Nanobody variants against a DUF4248 domain-containing protein

A tryptophan, carried on a helix among several small serines, was the most distinctive residue at the site examined on this target, a DUF4248 domain-containing protein from the FCB group of bacteria. All structures and outcomes described here were computed, and none was measured.

Target sequence: MIGEINQGNLHLLLPSKVSWLASMLVEYKGLSIVDAIKKVYASNLYKKLKIESTKTWHLGPVALYQELESELT

Starting nanobody sequence: QLQLQESGPGLVKPSETLSLTCTVSGGSVSNRYDAWGWIRQPPGKGLEWIGHILYTRITFYNPSLENRVTISVDTSKNQFSLKLSSVTAADTAVYYCARINMYEYYSLHRGQGTLVTVSS

This is the structural model for those sequences.
């Protein structure tokens, strides 16, 4: 049973966060889906996102995208 | 109230294809804010993400499994499914279908799970 999110189960949520971010990169920046996924996984945002204690996984999809976009410029 | 129910054979022979269906009630597989997916737990081990599908039909798979996994949706039956080809004993696990909502970051809704055993 998955109740409280912790470092041991955060990995179950990360793929959906990555997929939504990648989809926004495809839509707004015109990347291929493959390149969008690579950009997300290589980002400083993702490095924080995979660490539960940063609480970056609390951010909504718009806030996550804005942070990702800021590091690409 | 959202409910997810796994169905499919509990026994699969090595080299064959594992096939499971998740029937969704109290919600829609076409909801644009949901990811519909599969996780599994081998006996005595932790949960492993298999993959998920978005409303756009774009699929995302665990890289360790991606050559063998297909996830699809049947909107007319409000179901989504898993096919895992070329199974071995390592694929024996309890399989759960799951919903992850974009805005409900604290929750992962899952079914009760179904044991699939890969054995001769």
């Amino acid at each position: 049973m998955i109740g409280e999110i912790n470092q041991g189960n955060l990995h179950l949520l990360l793929p959906s966060k990555v997929s939504w971010l990648a989809s926004m990169l495809v839509e707004y920046k015109g990347l291929s889906i493959v390149d969008a996924i690579k950009k997300v996984y290589a980002s400083n945002l993702y490095k924080k996102l995979k660490i539960e204690s940063t609480k970056t996984w609390h951010l909504g999809p718009v806030a996550l995208y804005q942070e990702l976009e800021s590091e690409l410029t | 109230q959202l409910q997810l129910q796994e169905s499919g054979p509990g026994l699969v022979k090595p080299s064959e294809t594992l096939s499971l269906t998740c029937t969704v009630s109290g919600g829609s597989v076409s909801n644009r804010y949901d990811a519909w997916g599969w996780i599994r737990q081998p006996p005595g081990k932790g949960l492993e993400w298999i993959g998920h599908i978005l409303y756009t039909r774009i699929t995302f798979y665990n890289p360790s499994l991606e050559n063998r996994v297909t996830i699809s949706v049947d909107t007319s039956k409000n179901q989504f499914s898993l096919k895992l080809s070329s199974v071995t004993a390592a694929d024996t696990a309890v399989y759960y279908c799951a919903r992850i909502n974009m805005y409900e970051y604290y929750s992962l809704h899952r079914g009760q799970g179904t044991l699939v055993t890969v054995s001769s």

Residues are numbered sequentially along each chain, without an antibody numbering scheme. Each round made one mutation in the current lead, initially the starting nanobody, which the model could not place on the target with confidence.

Round 1 made F60I in CDR2, and predicted binding stayed about the same. The isoleucine lay against the target's Val18 and Ser19, whereas the phenylalanine had no reliable placement. These contacts brought no clear advantage, so the start remained the current lead.

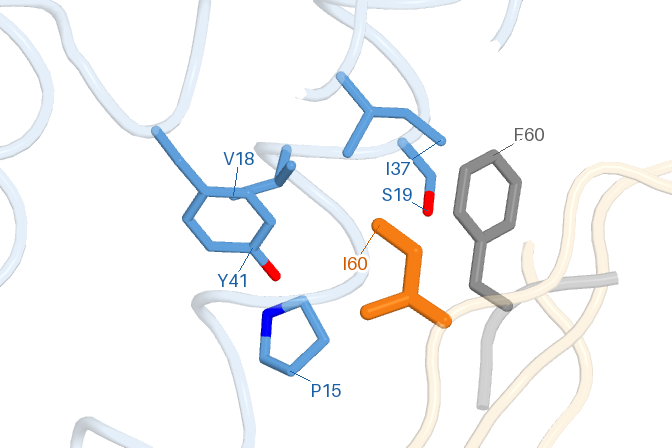
F60I, with the old side chain in gray, the new one in orange, and target residues including Val18, Ser19 and Ile37 in blue. These views use one predicted model apiece and draw its polar contacts as dashes; the discussion ignores those that don't recur across predictions.

In round 2, M102Q in CDR3 left the expected affinity essentially unchanged. Glutamine has roughly methionine's reach but ends in a polar amide. Neither version was placed well enough to show what that difference meant, and methionine stayed.

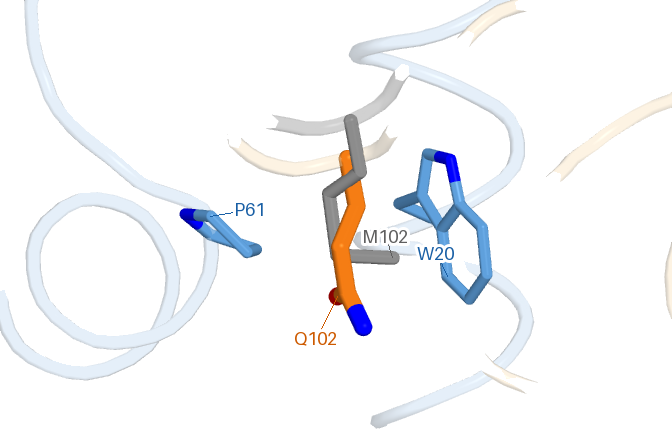
M102Q beside target Trp20 and Pro61.

N101L, in round 3, gave a poorer predicted binder and was dropped. It replaced a polar CDR3 side chain with a hydrophobic one, but with no dependable complex before or after, contacts could not explain the decline.

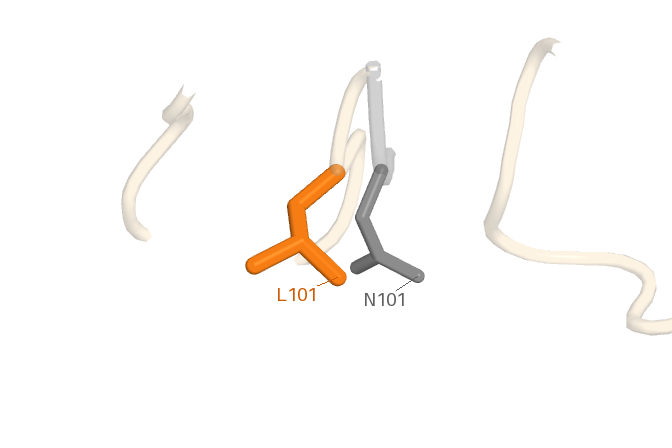
N101L, with no target residue near enough to be drawn.

Round 4 tried Y106Q, also in CDR3, and the modelled interaction was about as strong as before. Exchanging the aromatic ring for an amide left the nanobody's position unresolved, and the tyrosine was retained.

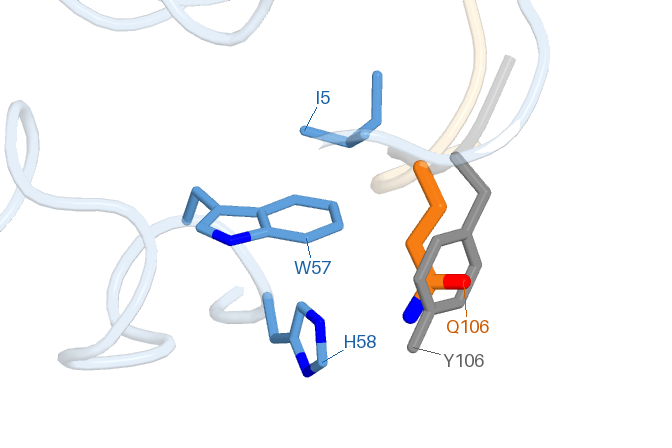
Y106Q with target Ile5, Trp57 and His58.

With F60G in round 5, the nanobody was about as likely to bind, by the model. Removing this CDR2 side chain altogether produced no trustworthy arrangement to interpret, and the mutation was set aside.

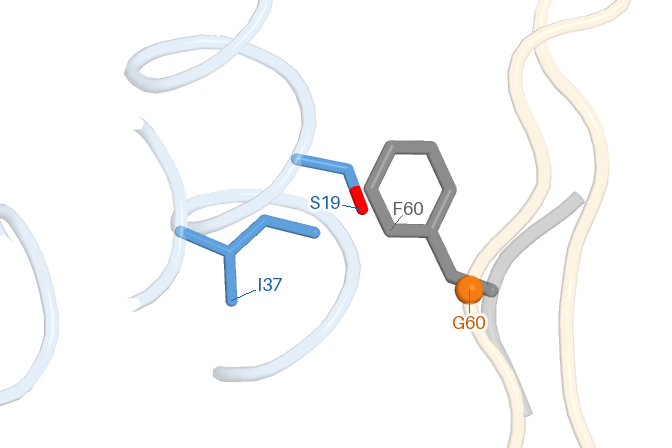
F60G near target Ser19 and Ile37.

Round 6 introduced A35M in CDR1, with no appreciable effect on predicted affinity. The longer, flexible side chain did not settle the nanobody on the target, so alanine remained.

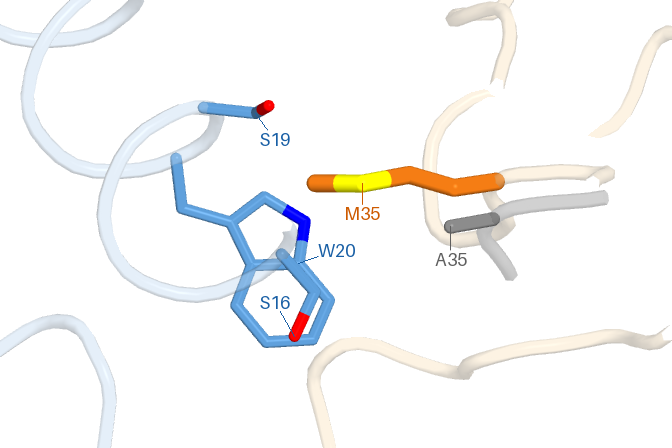
A35M with target Ser16, Ser19 and Trp20.

Y105W, in round 7, made neither a better nor a poorer predicted binder. The complex was uncertain with either aromatic ring at this CDR3 position, and the starting sequence was still the current lead.

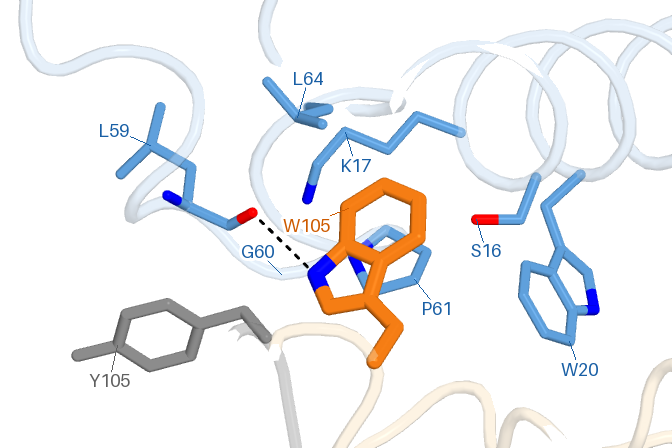
Y105W among target residues including Lys17, Trp20, Leu59 and Pro61.

Round 8 made I100S in CDR3 and gave a far better predicted binder. The nanobody now took up a defined position, with its Ser100 hydrogen-bonded to the target's Ser16 and resting against the helical tryptophan, Trp20. A small hydroxyl side chain can pair with another serine in a tight space, while isoleucine is bulkier and offers no side-chain hydrogen bond. Relief of crowding, the polar pairing or both may therefore have been responsible. This variant became the current lead.

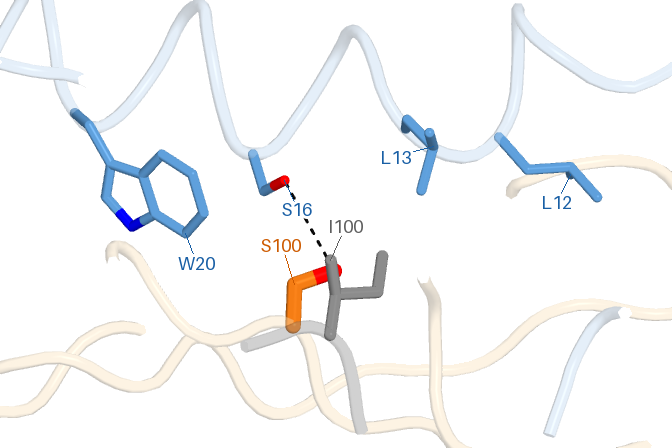
I100S with target Leu12, Leu13, Ser16 and Trp20.

In round 9, M102K weakened the modelled interaction. The binder's Met102 had lain against target Trp20 and Pro61, two rings that suit a flexible, nonpolar side chain, and with lysine the complex became uncertain again. A charge was probably unwelcome on that surface. Glutamine had made no difference here, but it was tested in a design with no defined interface to lose. Met102 was kept.

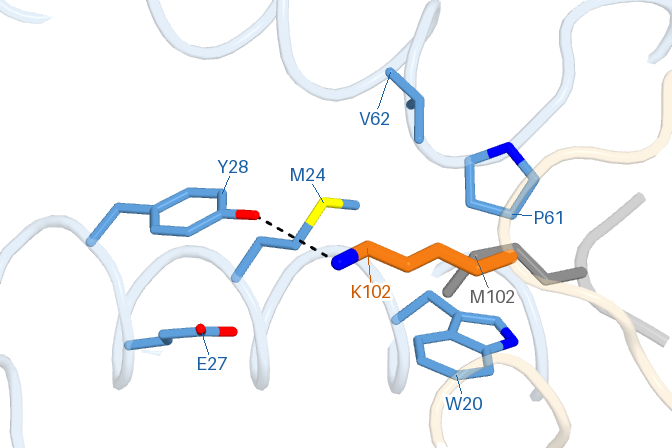
M102K with target residues including Trp20, Met24, Glu27 and Pro61.

L54V, the CDR2 mutation of round 10, was expected to reduce affinity. The binder's Leu54 only grazed target Ser19 and Ser23, and the shorter valine kept just a faint contact with Ser19. Lost reach may have mattered, although such light contacts explained the result only in part. Leucine stayed.

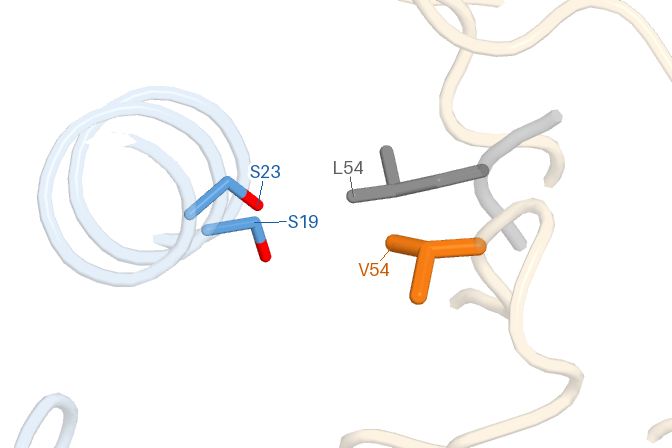
L54V beside target Ser19 and Ser23.

Round 11 tested L108Y in CDR3, which made the nanobody far less likely to bind, by the model. Its Leu108 had packed against Ile2 in the target's N-terminal loop, and the two backbones shared a hydrogen bond. With tyrosine, no reliable complex emerged. The larger, rigid ring may have kept the backbones from meeting, and the mutation was discarded.

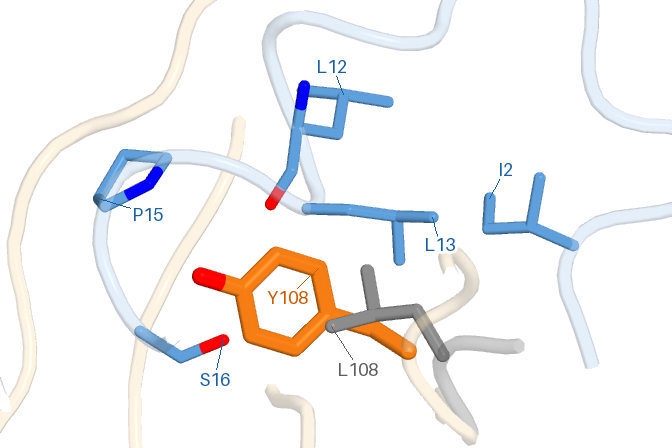
L108Y laid onto the earlier design's pose, with target residues including Ile2, Leu12 and Leu13.

In round 12, F60L produced a better predicted binder. The binder's Phe60 had touched target Ser19, Ile33 and Ile37, whereas leucine kept Ile37 and met Pro15 and Val18, a wholly nonpolar set of partners. Nearby in CDR2, Leu54 closed onto target Ser19 and Ile58 onto target Ile33, while the binder's Arg110 lost its contact with target Ile2.

The smaller leucine seemed to let CDR2 sit more closely against the helices. Isoleucine and glycine had been tried here only before Ser100 was present, so their neutral results were not a direct comparison. I100S/F60L became the current lead.

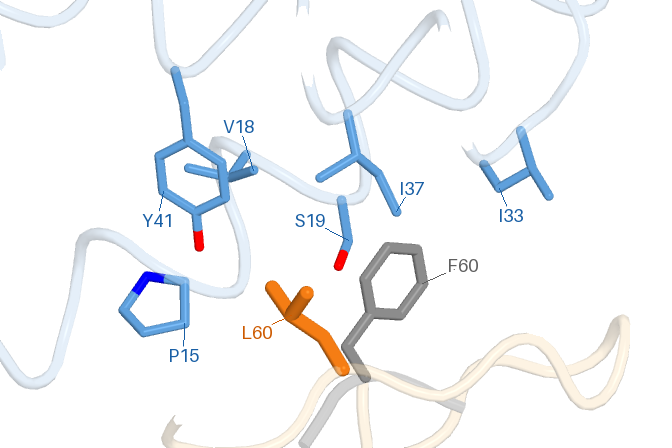
F60L with target residues including Pro15, Val18, Ile33 and Ile37.

S107W followed in round 13, and the modelled interaction became much weaker. Ser107 in CDR3 had rested on the target's Met1, and the tryptophan variant could not be positioned with confidence. A bulky indole plausibly crowded the target's N-terminus and disturbed the backbone pairing next door. Serine was retained.

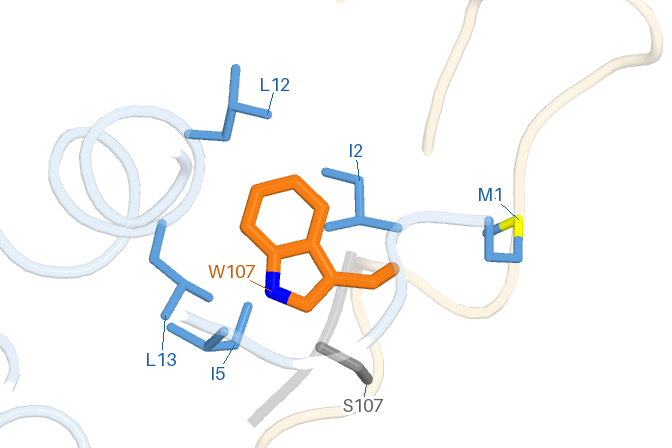
S107W with target residues including Met1, Ile2 and Ile5.

Round 14 made L108G, which was expected to reduce affinity sharply. The binder's leucine had supplied both packing and a backbone hydrogen bond to target Ile2, and without it the complex lost definition. Glycine can form the same backbone bond in principle, but it has no side chain to pack and makes a loop more flexible. Together with the tyrosine result, this suggested a need for a medium-sized hydrophobic residue, and Leu108 stayed.

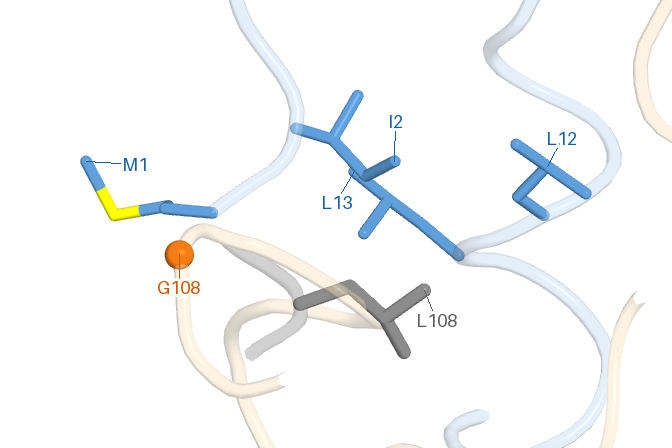
L108G with target Met1, Ile2, Leu12 and Leu13.

In round 15, A35I strengthened the modelled interaction. Alanine at this CDR1 position had scarcely reached target Ser16 and Trp20, and isoleucine packed against both. The binder's Tyr105 also gained contact with Trp20, and its Ser100 recovered the hydrogen bond to Ser16 seen in round 8, while its His52 ceased to pack on that serine.

The branched side chain probably filled a gap beside the target helix. Methionine's earlier lack of effect could have reflected its different shape or the presence of Ile100 in that binder. A35I was carried into the current lead.

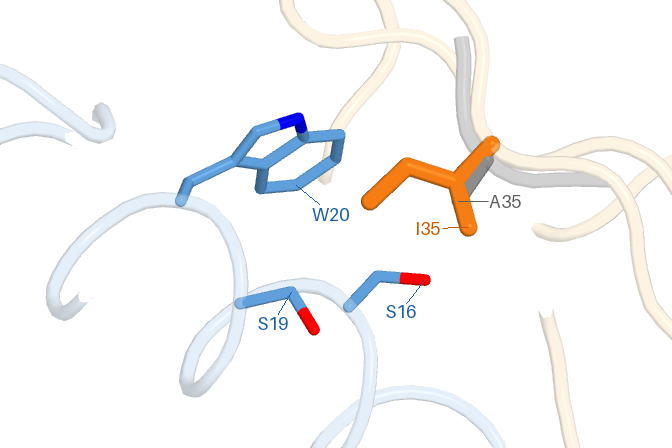
A35I beside target Ser16, Ser19 and Trp20.

Round 16 tried I35W, and the result was a far poorer predicted binder. The new tryptophan still touched target Ser16 and Trp20 and added Ser19, but the binder's Ser100 no longer packed against Trp20. The large ring may have made its extra contact at the expense of the fit of CDR3. Isoleucine was kept.

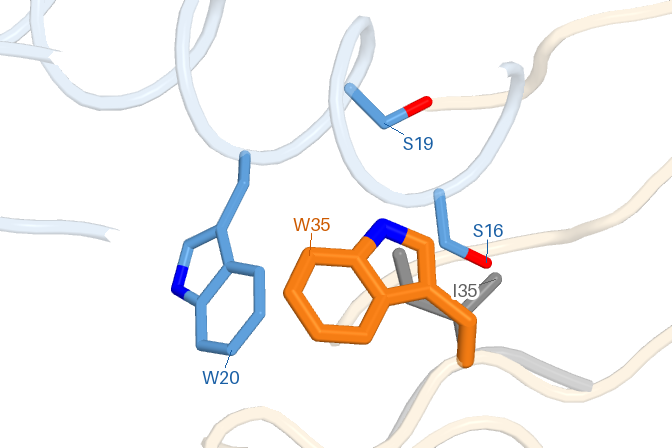
I35W beside target Ser16, Ser19 and Trp20.

The best design overall was A35I/F60L/I100S. It was a far better predicted binder than the start, although confidence in its modelled interface was only moderate.

Final nanobody sequence: QLQLQESGPGLVKPSETLSLTCTVSGGSVSNRYDIWGWIRQPPGKGLEWIGHILYTRITLYNPSLENRVTISVDTSKNQFSLKLSSVTAADTAVYYCARSNMYEYYSLHRGQGTLVTVSS

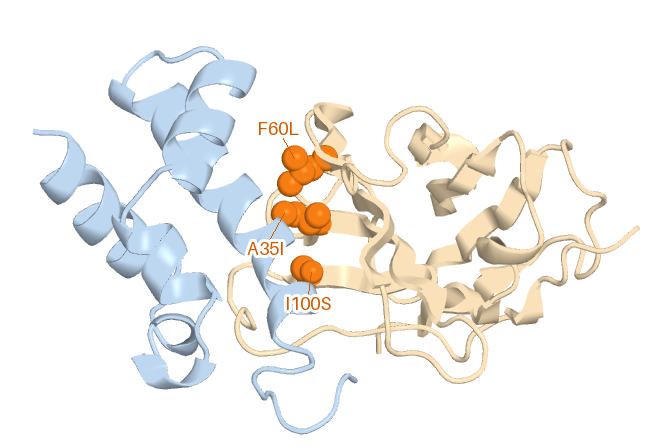
The whole final complex, with the target in pale blue, the binder in pale orange and the side chains of A35I/F60L/I100S as orange spheres.

The predictions favored a binder that fitted closely around the target's Ser16 and Trp20. That meant a small hydrogen-bonding serine at binder position 100, a medium-sized branched hydrophobe at 35 and a nonpolar methionine at 102. The binder's Tyr105 completed this region, lying against target Trp20, Leu59, Gly60 and Pro61 and making a backbone hydrogen bond with Lys17, while its Tyr106 met target Trp57.

In CDR2, the predictions favored leucine at 60 against target Pro15, Val18 and Ile37, and leucine over valine at 54 beside Ser19. At the target's N-terminus, they favored a small residue at 107 against Met1 and leucine at 108, paired backbone to backbone with Ile2. The binder's Leu47, Trp49, His52, Ile58 and His109 also made contacts, but were never varied.

The changes to avoid, by the model, were large aromatics at 35, 107 or 108, glycine at 108, isoleucine at 100, leucine at 101 and lysine at 102. Across this site, a side chain that matched the available space appeared to matter more than one that touched additional target residues.